# Fitting a minibinder to a Tepidibacillus dehydrogenase

How does a small protein grip a surface where aromatic rings, prolines and other nonpolar groups lie among polar side chains and exposed backbone? This site on a Tepidibacillus dehydrogenase poses that problem: burying nonpolar surface is favorable, but burying polar groups without partners is costly.

Target sequence: MLSIGEITAREHIYQFLTSMLLKEPTPELIQGLVDTLPYLKEIFAEEVSFDEWDQIIQNYQNGVKTIEELQQDFYDLFFVPTSGRYSPAVESIVIYNKMWGEIEVELANRYEAAQFVPENLDIYTPFKQLGMSDLFGYQLGYMAHLCGMETYSSMDVRGKIQEEELGMLEQHLIPFIAKYRESFDLDAQGTIYRVLIELIQQFIEMDRELILNSGVISYA

Starting 94-residue binder: MNTVEIEAVATSPDGEERTLDYTTTEDDDSDDALQLILQQDFLYVVWQLLEEDSDWLDDGDEVDVELTATMTNEDGDESTKTESRTAKYIADDN

Predicted starting complex, target first:
């Protein structure tokens, strides 16, 4: 069984990862990355090389890169289809090469059932204007929401929330990121997003194992 | 290299219209590639047509957007796809 401290740490990591994917970076967001980086290095030093992040952060702090240049990477990768490196983080595009199919509807229903309103997140406005429930950043935000619900739930309800978390990880998040990285790593070279996506993959795989090893035994 | 022309019309609840057109290219001339371009470009088209300071819309308005993508391959053959979606206007300029 996960401790409240472990649940809260998972919630905060999911919130941080969500904020990195759902809007262009601000100076405040980059400062948040800088503040979080020692903690991430402690957890993931053996799985993720942070050298590329260290170099990009240093170039920003020294004035070699501007905030506008960092923001342009976000737009080119996630928003502008004519950028030459457009790599939308949308599950139906990556897995099924289309949009607005059954996956979008399934996720919208999951969110509604758990009272998760993705439009309440601090997000880049165009993402709110169309139905995009399968946006990867929304799925990470949903995981944060579920972790938050665990903190005030009874043991039986936590077990059901953890089943929902596992379902999301196994059916959506992990299959998505494995496929997404096949082309994304090349398109994202030299941006903060290459390391970010690698980090997300390592974290969600670790989170799946954490939940499996802590699950409440249930007999049907 | 194939040419893809994008044409879009946004229609307000009151029946006012705004239009956008542009051209891009695509190496894959398949029907599936054209369908994907059509769907992917909706986000960008919606942003361009539903500008943050649009005077023709009220916050929360549901706007009908029709997007048409026409591909012309190197032999001059054309194929066309059209799709409509409803977009929500958000007057968030904070």
């Amino acid at each position: 069984m996960l401790s409240i401290g472990e649940i809260t740490a998972r919630e905060h990591i999911y919130q941080f990862l969500t904020s990195m994917l759902l809007k262009e970076p601000t100076p405040e967001l980059i400062q948040g990355l800088v503040d979080t980086l020692p903690y991430l290095k402690e957890i993931f030093a053996e799985e993720v090389s942070f050298d590329e992040w260290d170099q990009i952060i240093q170039n920003y702090q020294n004035g070699v890169k501007t905030i506008e240049e960092l923001q342009q990477d976000f737009y080119d990768l996630f928003f502008v289809p004519t950028s030459g490196r457009y790599s939308p983080a949308v599950e139906s595009i990556v897995i099924y090469n289309k949009m607005w199919g059954e996956i979008e509807v399934e996720l919208a229903n999951r969110y509604e059932a758990a009272q998760f309103v993705p439009e309440n997140l601090d997000i880049y406005t165009p993402f709110k204007q169309l139905g995009m429930s399968d946006l990867f950043g929304y799925q990470l935000g949903y995981m944060a929401h579920l972790c938050g619900m665990e903190t005030y739930s009874s043991m039986d309800v936590r077990g059901k929330i953890q089943e929902e978390e596992l379902g999301m990880l196994e059916q959506h998040l992990i299959p998505f990121i494995a496929k997404y990285r096949e082309s994304f790593d090349l398109d994202a070279q030299g941006t903060i997003y290459r390391v970010l996506i690698e980090l997300i993959q390592q974290f969600i795989e670790m989170d799946r194992e954490l939940i499996l090893n802590s699950g409440v035994i249930s007999y049907a | 290299m194939n040419t893809v022309e994008i044409e879009a019309v946004a229609t307000s609840p009151d029946g006012e219209e705004r239009t956008l057109d542009y051209t891009t290219t695509e190496d894959d001339d398949s029907d599936d590639a054209l369908q994907l371009i059509l769907q992917q470009d909706f986000l960008y088209v919606v942003w361009q047509l539903l500008e943050e300071d649009s005077d023709w819309l009220d916050d929360g308005d549901e706007v009908d957007v029709e997007l048409t993508a026409t591909m012309t391959n190197e032999d001059g053959d054309e194929s066309t796809k059209t799709e409509s979606r409803t977009a929500k206007y958000i007057a968030d300029d904070n």

All structures and binding outcomes here are computed predictions, with no measurements behind them. Each variant is made from the best design so far, called the template. Substitutions are always in the binder, and target residues are marked as such.

## 1. V46Y and K88M

Problem: V46, in the binder's helix, touches target Q129 and L130. K88, in strand 4, shares a backbone-to-backbone hydrogen bond with target Q129. How does the V46Y/K88M variant bind compared with the starting template?

Solution: It is predicted to bind more weakly. Y46 keeps its neighbors and hydrogen-bonds to target Q129, but position 88 loses its backbone bond, and binder I90 leaves target T125 and K128. Those losses may outweigh the gain.

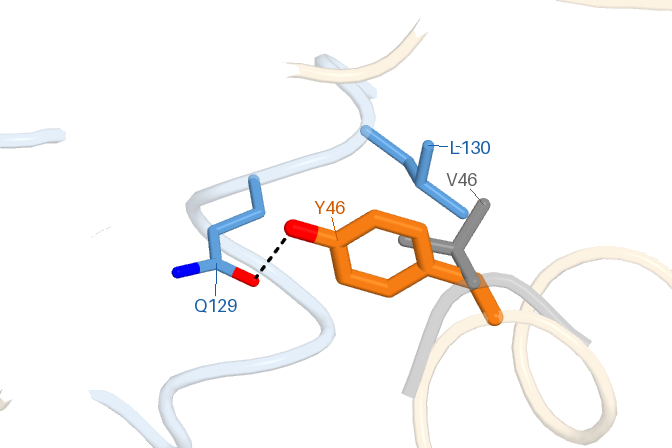
V46Y beside target Q129 and L130, with the old side chain gray, the new one orange and target residues blue. These views use one predicted model apiece and draw its polar contacts as dashes; the discussion ignores those that don't recur across predictions.

## 2. Q39Y, Y44L and R85Y

Problem: In the helix, Q39 touches target M99 and W100, hydrogen-bonding to the former's backbone, while Y44 meets target F79 and P81. R85, in strand 4, rests against target W100. What do Q39Y, Y44L and R85Y do to the interaction?

Solution: They loosen the modelled interaction. Both new tyrosines reach additional target residues and L44 keeps the old partners, but the bond to target M99 disappears. Broader contact may not compensate for it, though no substitution is tested alone.

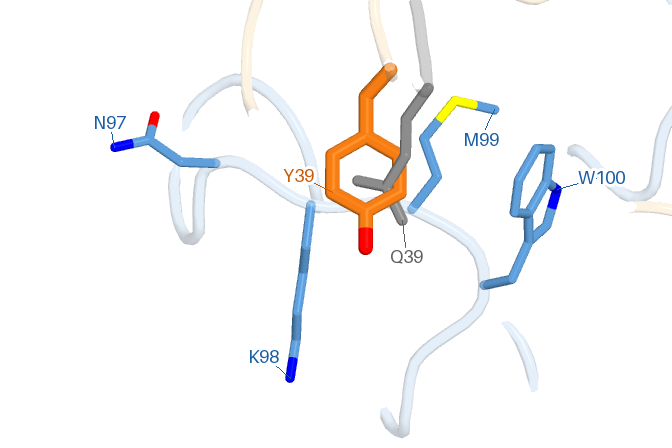
Q39Y with target N97, K98, M99 and W100.

## 3. Q40M, E51K and T70V

Problem: Helix residue Q40 touches target Y86. E51, in a loop, and T70, in strand 3, make no lasting contact. How do Q40M, E51K and T70V change affinity?

Solution: They are predicted to raise it, and this variant becomes the template. M40 lies against target Y86, P88 and I93, and its backbone hydrogen-bonds to that tyrosine. K51 and V70 stay off the interface. Methionine's flexible, nonpolar chain filling a hydrophobic patch is a likely explanation, although the other substitutions may contribute.

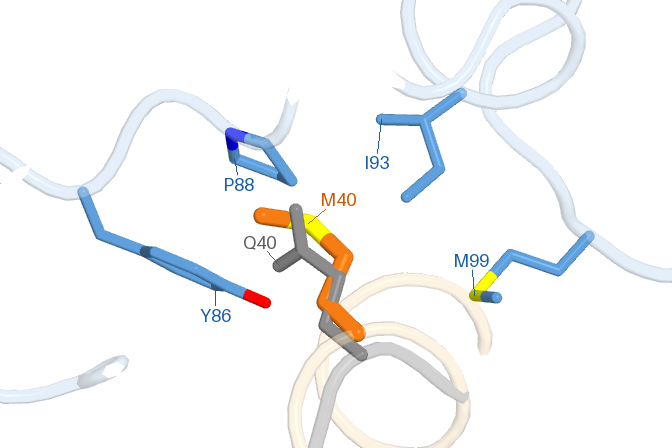
Q40M with target Y86, P88, I93 and M99.

## 4. L36A and L43E

Problem: In the helix, L36 touches target I93 and N97, and L43 sits among target F79, F127 and M132. Might L36A and L43E make this a weaker binder?

Solution: Yes, far weaker by prediction. The binder can no longer be placed reliably, so its new contacts are unknown. Burying glutamate's charge among nonpolar residues would probably be costly, and alanine offers less surface than leucine.

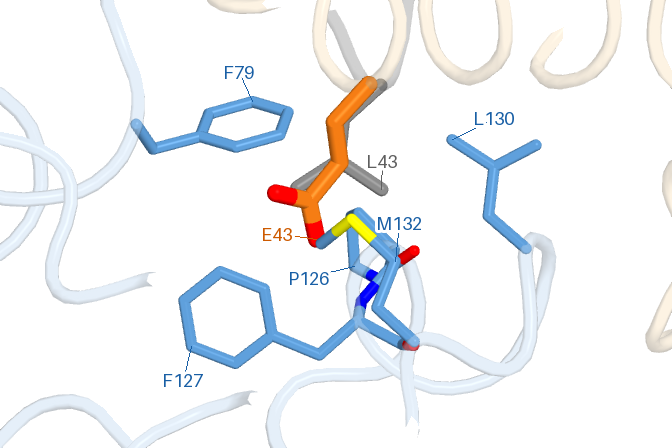
L43E with target F79, P126, F127, L130 and M132.

## 5. R85E and K88V

Problem: In strand 4, R85 touches target W100 and K88 bonds through its backbone to target Q129. Do R85E and K88V improve binding?

Solution: No, predicted binding is worse. E85 still meets the tryptophan and V88 keeps the backbone pairing, but another hydrogen bond to target Q129 goes, and binder F42 loses target L130. Arginine's long, cationic side chain may suit the aromatic ring better than glutamate does.

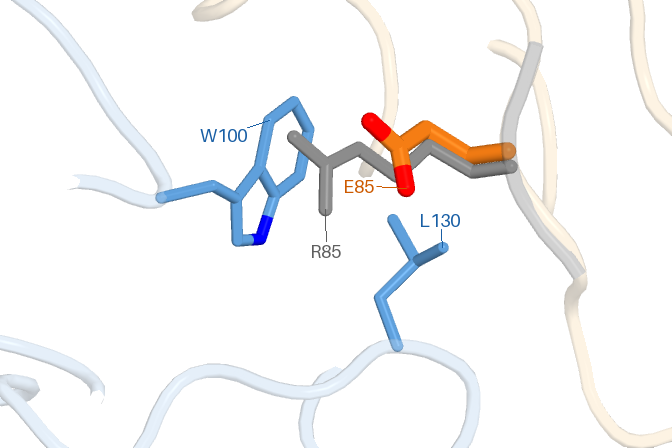
R85E with target W100 and L130.

## 6. Q39F and R85L

Problem: Q39 hydrogen-bonds to the backbone of target M99, and both Q39 and R85 touch target W100. How does the Q39F/R85L variant bind compared with the template?

Solution: It is expected to bind far more weakly, and no dependable bound arrangement emerges. Neither new side chain can form a hydrogen bond, which suggests that this target loop needs polar partners as well as nonpolar cover.

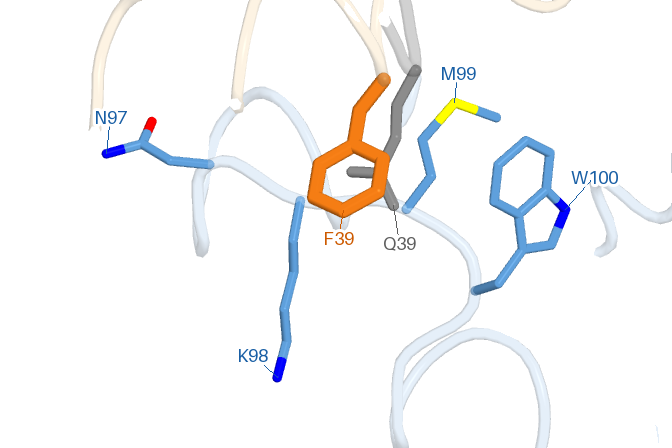
Q39F with target N97, K98, M99 and W100.

## 7. I37V and A91E

Problem: Neither helix residue I37 nor loop residue A91 consistently touches the target. What do I37V and A91E do to the interaction?

Solution: They tighten the computed interaction, and both join the template. V37 and E91 also stay clear of the target, so the contacts do not explain the gain.

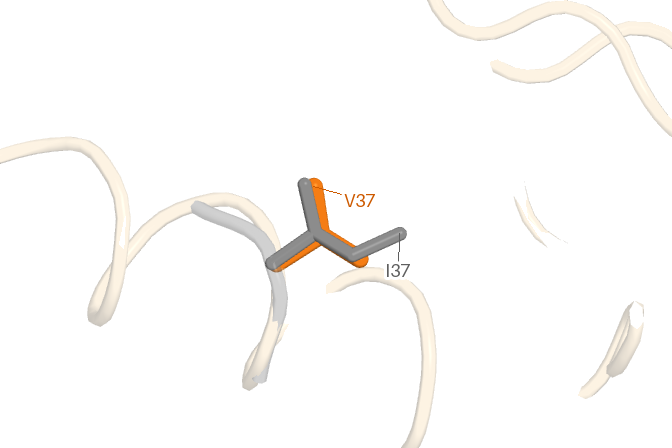
I37V, with no target residue close enough to draw.

## 8. Y44I, E83P and Y89Q

Problem: Y44 covers target F79, V80 and P81. In strand 4, E83 touches target W100 and Y89 grazes target Q129. How do Y44I, E83P and Y89Q change affinity?

Solution: They are predicted to lower it. I44 misses target V80, P83 hardly reaches the tryptophan, and Q89 remains marginal, although binder R85 gains a salt bridge to target E104. Losing the broad ring at position 44 may matter, as may putting proline in a strand.

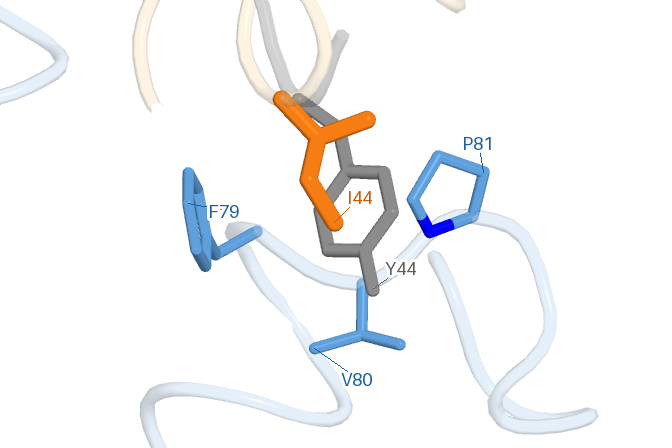
Y44I with target F79, V80 and P81.

## 9. D41S and L50K

Problem: Helix residue D41 touches target P81, while L50, in the following loop, brushes target Q129. Could D41S and L50K weaken binding?

Solution: Yes, the model gives a weaker binder. Neither new residue holds a contact, binder M40 loses its hydrogen bond to target Y86, and binder E83 leaves target W100. This variant alone cannot show which substitution is responsible.

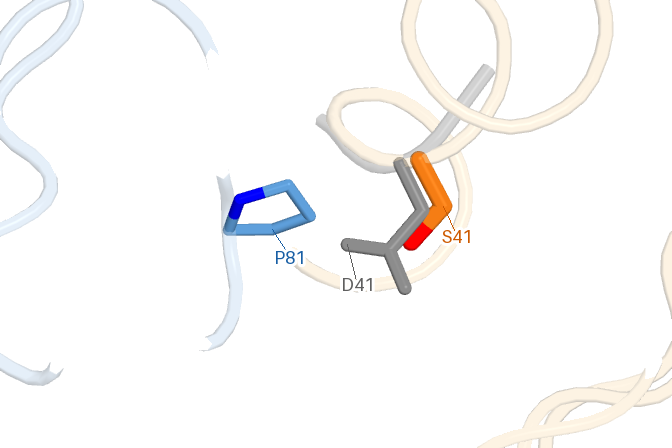
D41S with target P81.

## 10. D21N and L50K

Problem: D21, in strand 2, lies off the interface, and L50 only skims target Q129. Do D21N and L50K make the binder bind better?

Solution: No, it is predicted to bind far worse. Neither new residue engages the target, yet binder M40 loses target P88, and binder L43 loses target F79 and P126. Lysine in the loop may alter how the neighboring helix sits.

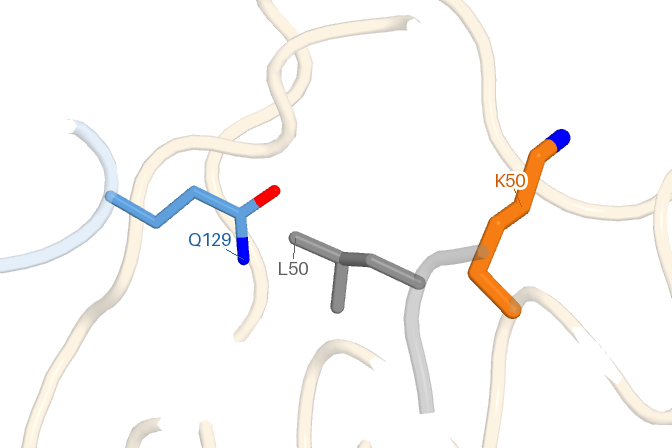
L50K with target Q129.

## 11. L50K and K81A

Problem: L50 lightly touches target Q129, and K81, in strand 4, has no regular target partner. How does the L50K/K81A variant compare with the template?

Solution: Its modelled binding is much weaker. K50 just reaches target T125 and Q129, A81 stays uninvolved, and binder L43 again loses target P126. The recurring lysine is the likeliest cause.

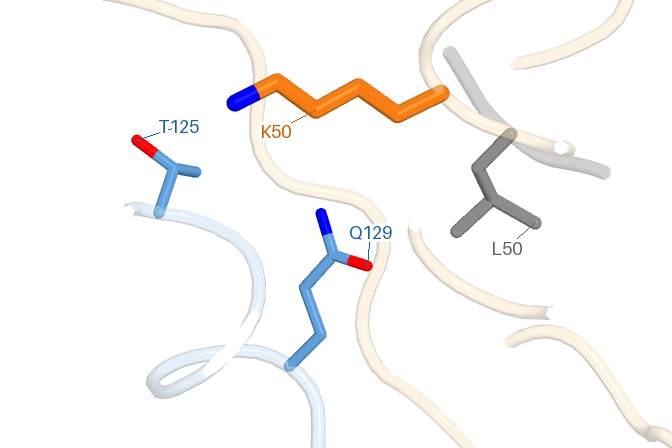
L50K with target T125 and Q129.

## 12. E26D and L50K

Problem: E26, in strand 2, makes no persistent contact, while L50 grazes target Q129. What do E26D and L50K do to the interaction?

Solution: They greatly loosen the predicted interaction. Neither new residue holds the target, binder M40 loses its hydrogen bond, and binder L43 leaves target P126 and F127. L50K has now fared poorly with four different companions, suggesting that leucine supports the helix's fit despite touching little itself.

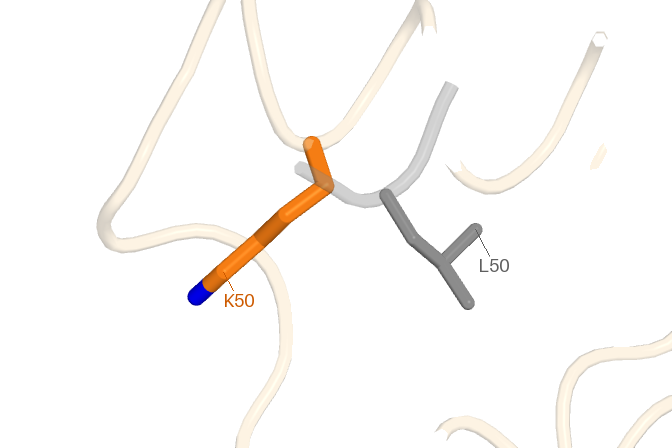
L50K, with the old binder laid onto the new pose and no target residue near enough to draw.

## 13. T24V and D41S

Problem: T24, in strand 2, has no stable contact, and D41 touches target P81. How do T24V and D41S change affinity?

Solution: They raise predicted affinity, and both enter the template. S41 releases target P81, but V24 and binder Y22 now meet it, and binder W47 gains target Y75. Valine plausibly suits the nonpolar proline ring better than threonine or aspartate. D41S is tolerated here, which further implicates L50K in variant 9.

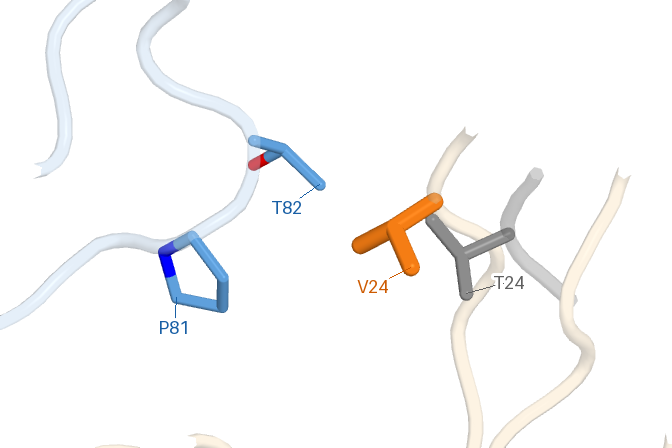
T24V with target P81 and T82.

## 14. K88E and N94D

Problem: K88 pairs its backbone with that of target Q129, while the terminal N94 is off the interface. Might K88E and N94D make a weaker binder?

Solution: Not weaker, just about equivalent in the prediction, so the template stays. E88 keeps the pairing and adds a hydrogen bond to target Q129 as binder I90 loses one. D94 remains uninvolved. Tolerance of a charge reversal suggests that position 88 works mainly through its backbone.

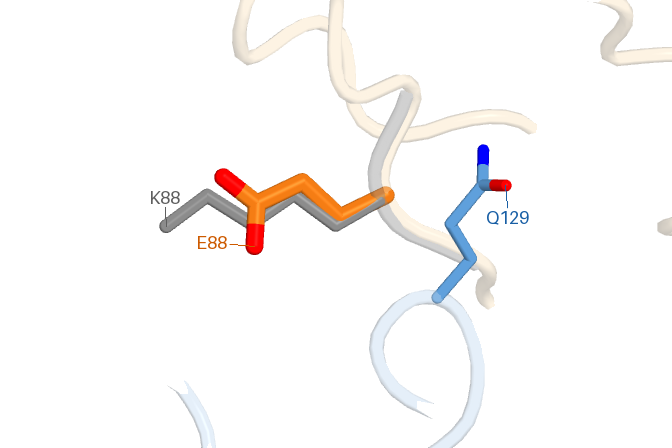
K88E with target Q129.

## 15. Y22I, F42Y and Y89T

Problem: Y22, in strand 2, touches target P81, helix residue F42 meets target W100, and Y89 brushes target Q129. Do Y22I, F42Y and Y89T improve binding?

Solution: No, computed binding is far worse. I22 shifts to target T82, while Y42 and T89 keep the old partners. Binder W47 gains target T125 but loses target Y75, V80 and a hydrogen bond to target Y124. That rearrangement may explain the drop, though no single substitution can be blamed.

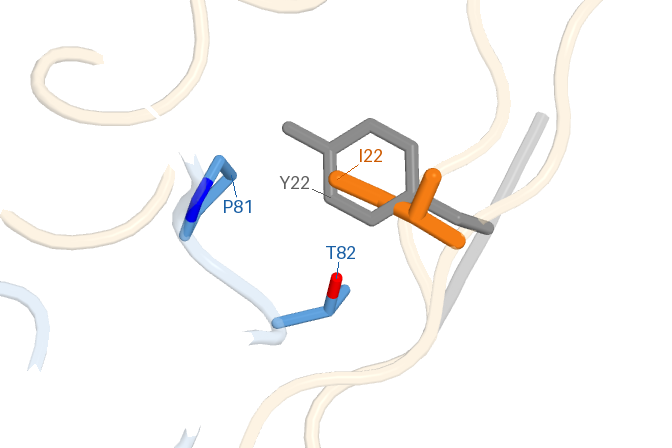
Y22I with target P81 and T82.

## 16. L50R and R85L

Problem: L50 skims target Q129, and R85 rests against target W100. How does the L50R/R85L variant bind compared with the template?

Solution: It is predicted to bind far more weakly. R50 meets target T125 and P126, and L85 meets target W100 and L130, so the contacts offer no clear explanation. The result does agree with earlier variants that put a charge at position 50 or replace R85.

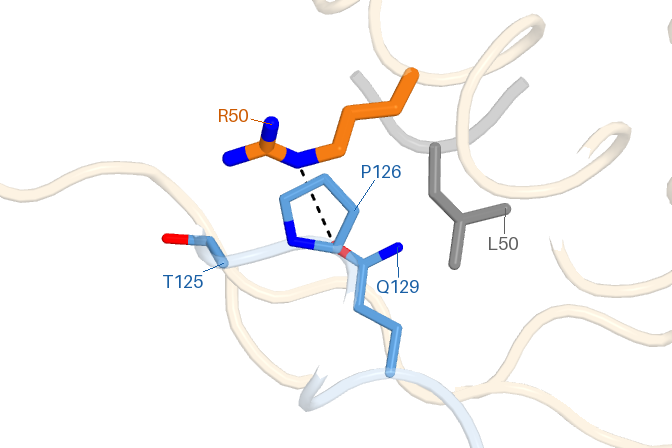
L50R with target T125, P126 and Q129.

## What does this target want from a binder?

The best design is variant 13, predicted to bind far better than the start. It carries T24V, I37V, Q40M, D41S, E51K, T70V and A91E.

Final sequence: MNTVEIEAVATSPDGEERTLDYTVTEDDDSDDALQLVLQMSFLYVVWQLLKEDSDWLDDGDEVDVELTAVMTNEDGDESTKTESRTAKYIEDDN

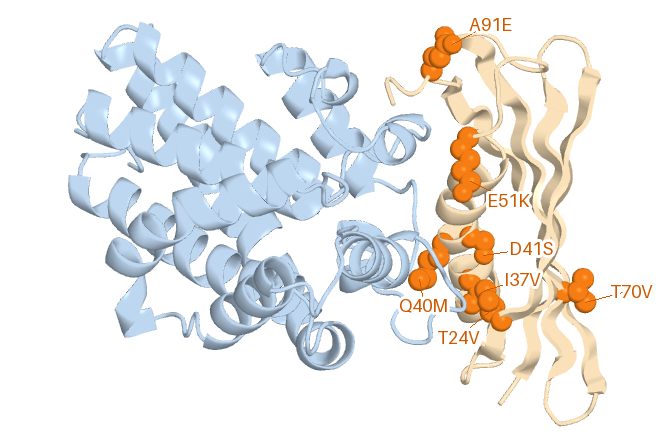
The final complex, with the target pale blue, the binder pale orange and side chains that differ from the start as orange spheres.

The predictions favor a helix with a large nonpolar face: L36 and M40 around target I93, L43 among target F79, F127, L130 and M132, and V46 against target L130. Aromatic Y44 and W47 cover the patch around target F79, and F42 meets target W100. From strand 2, Y22 and V24 add cover for target P81.

At the edges, the predictions favor specific polar partners: Q39 bonding to the backbone of target M99, R85 beside target W100, and the backbones of binder positions 88 and 90 bonding to target Q129.

They disfavor positive charge in place of L50, negative charge at 43 combined with a shortened 36, aromatics at 39, aliphatic replacements for Y22 or Y44, and loss of R85. Because every variant combines substitutions, these preferences are inferences, firmest where they recur, as at binder positions 50 and 85.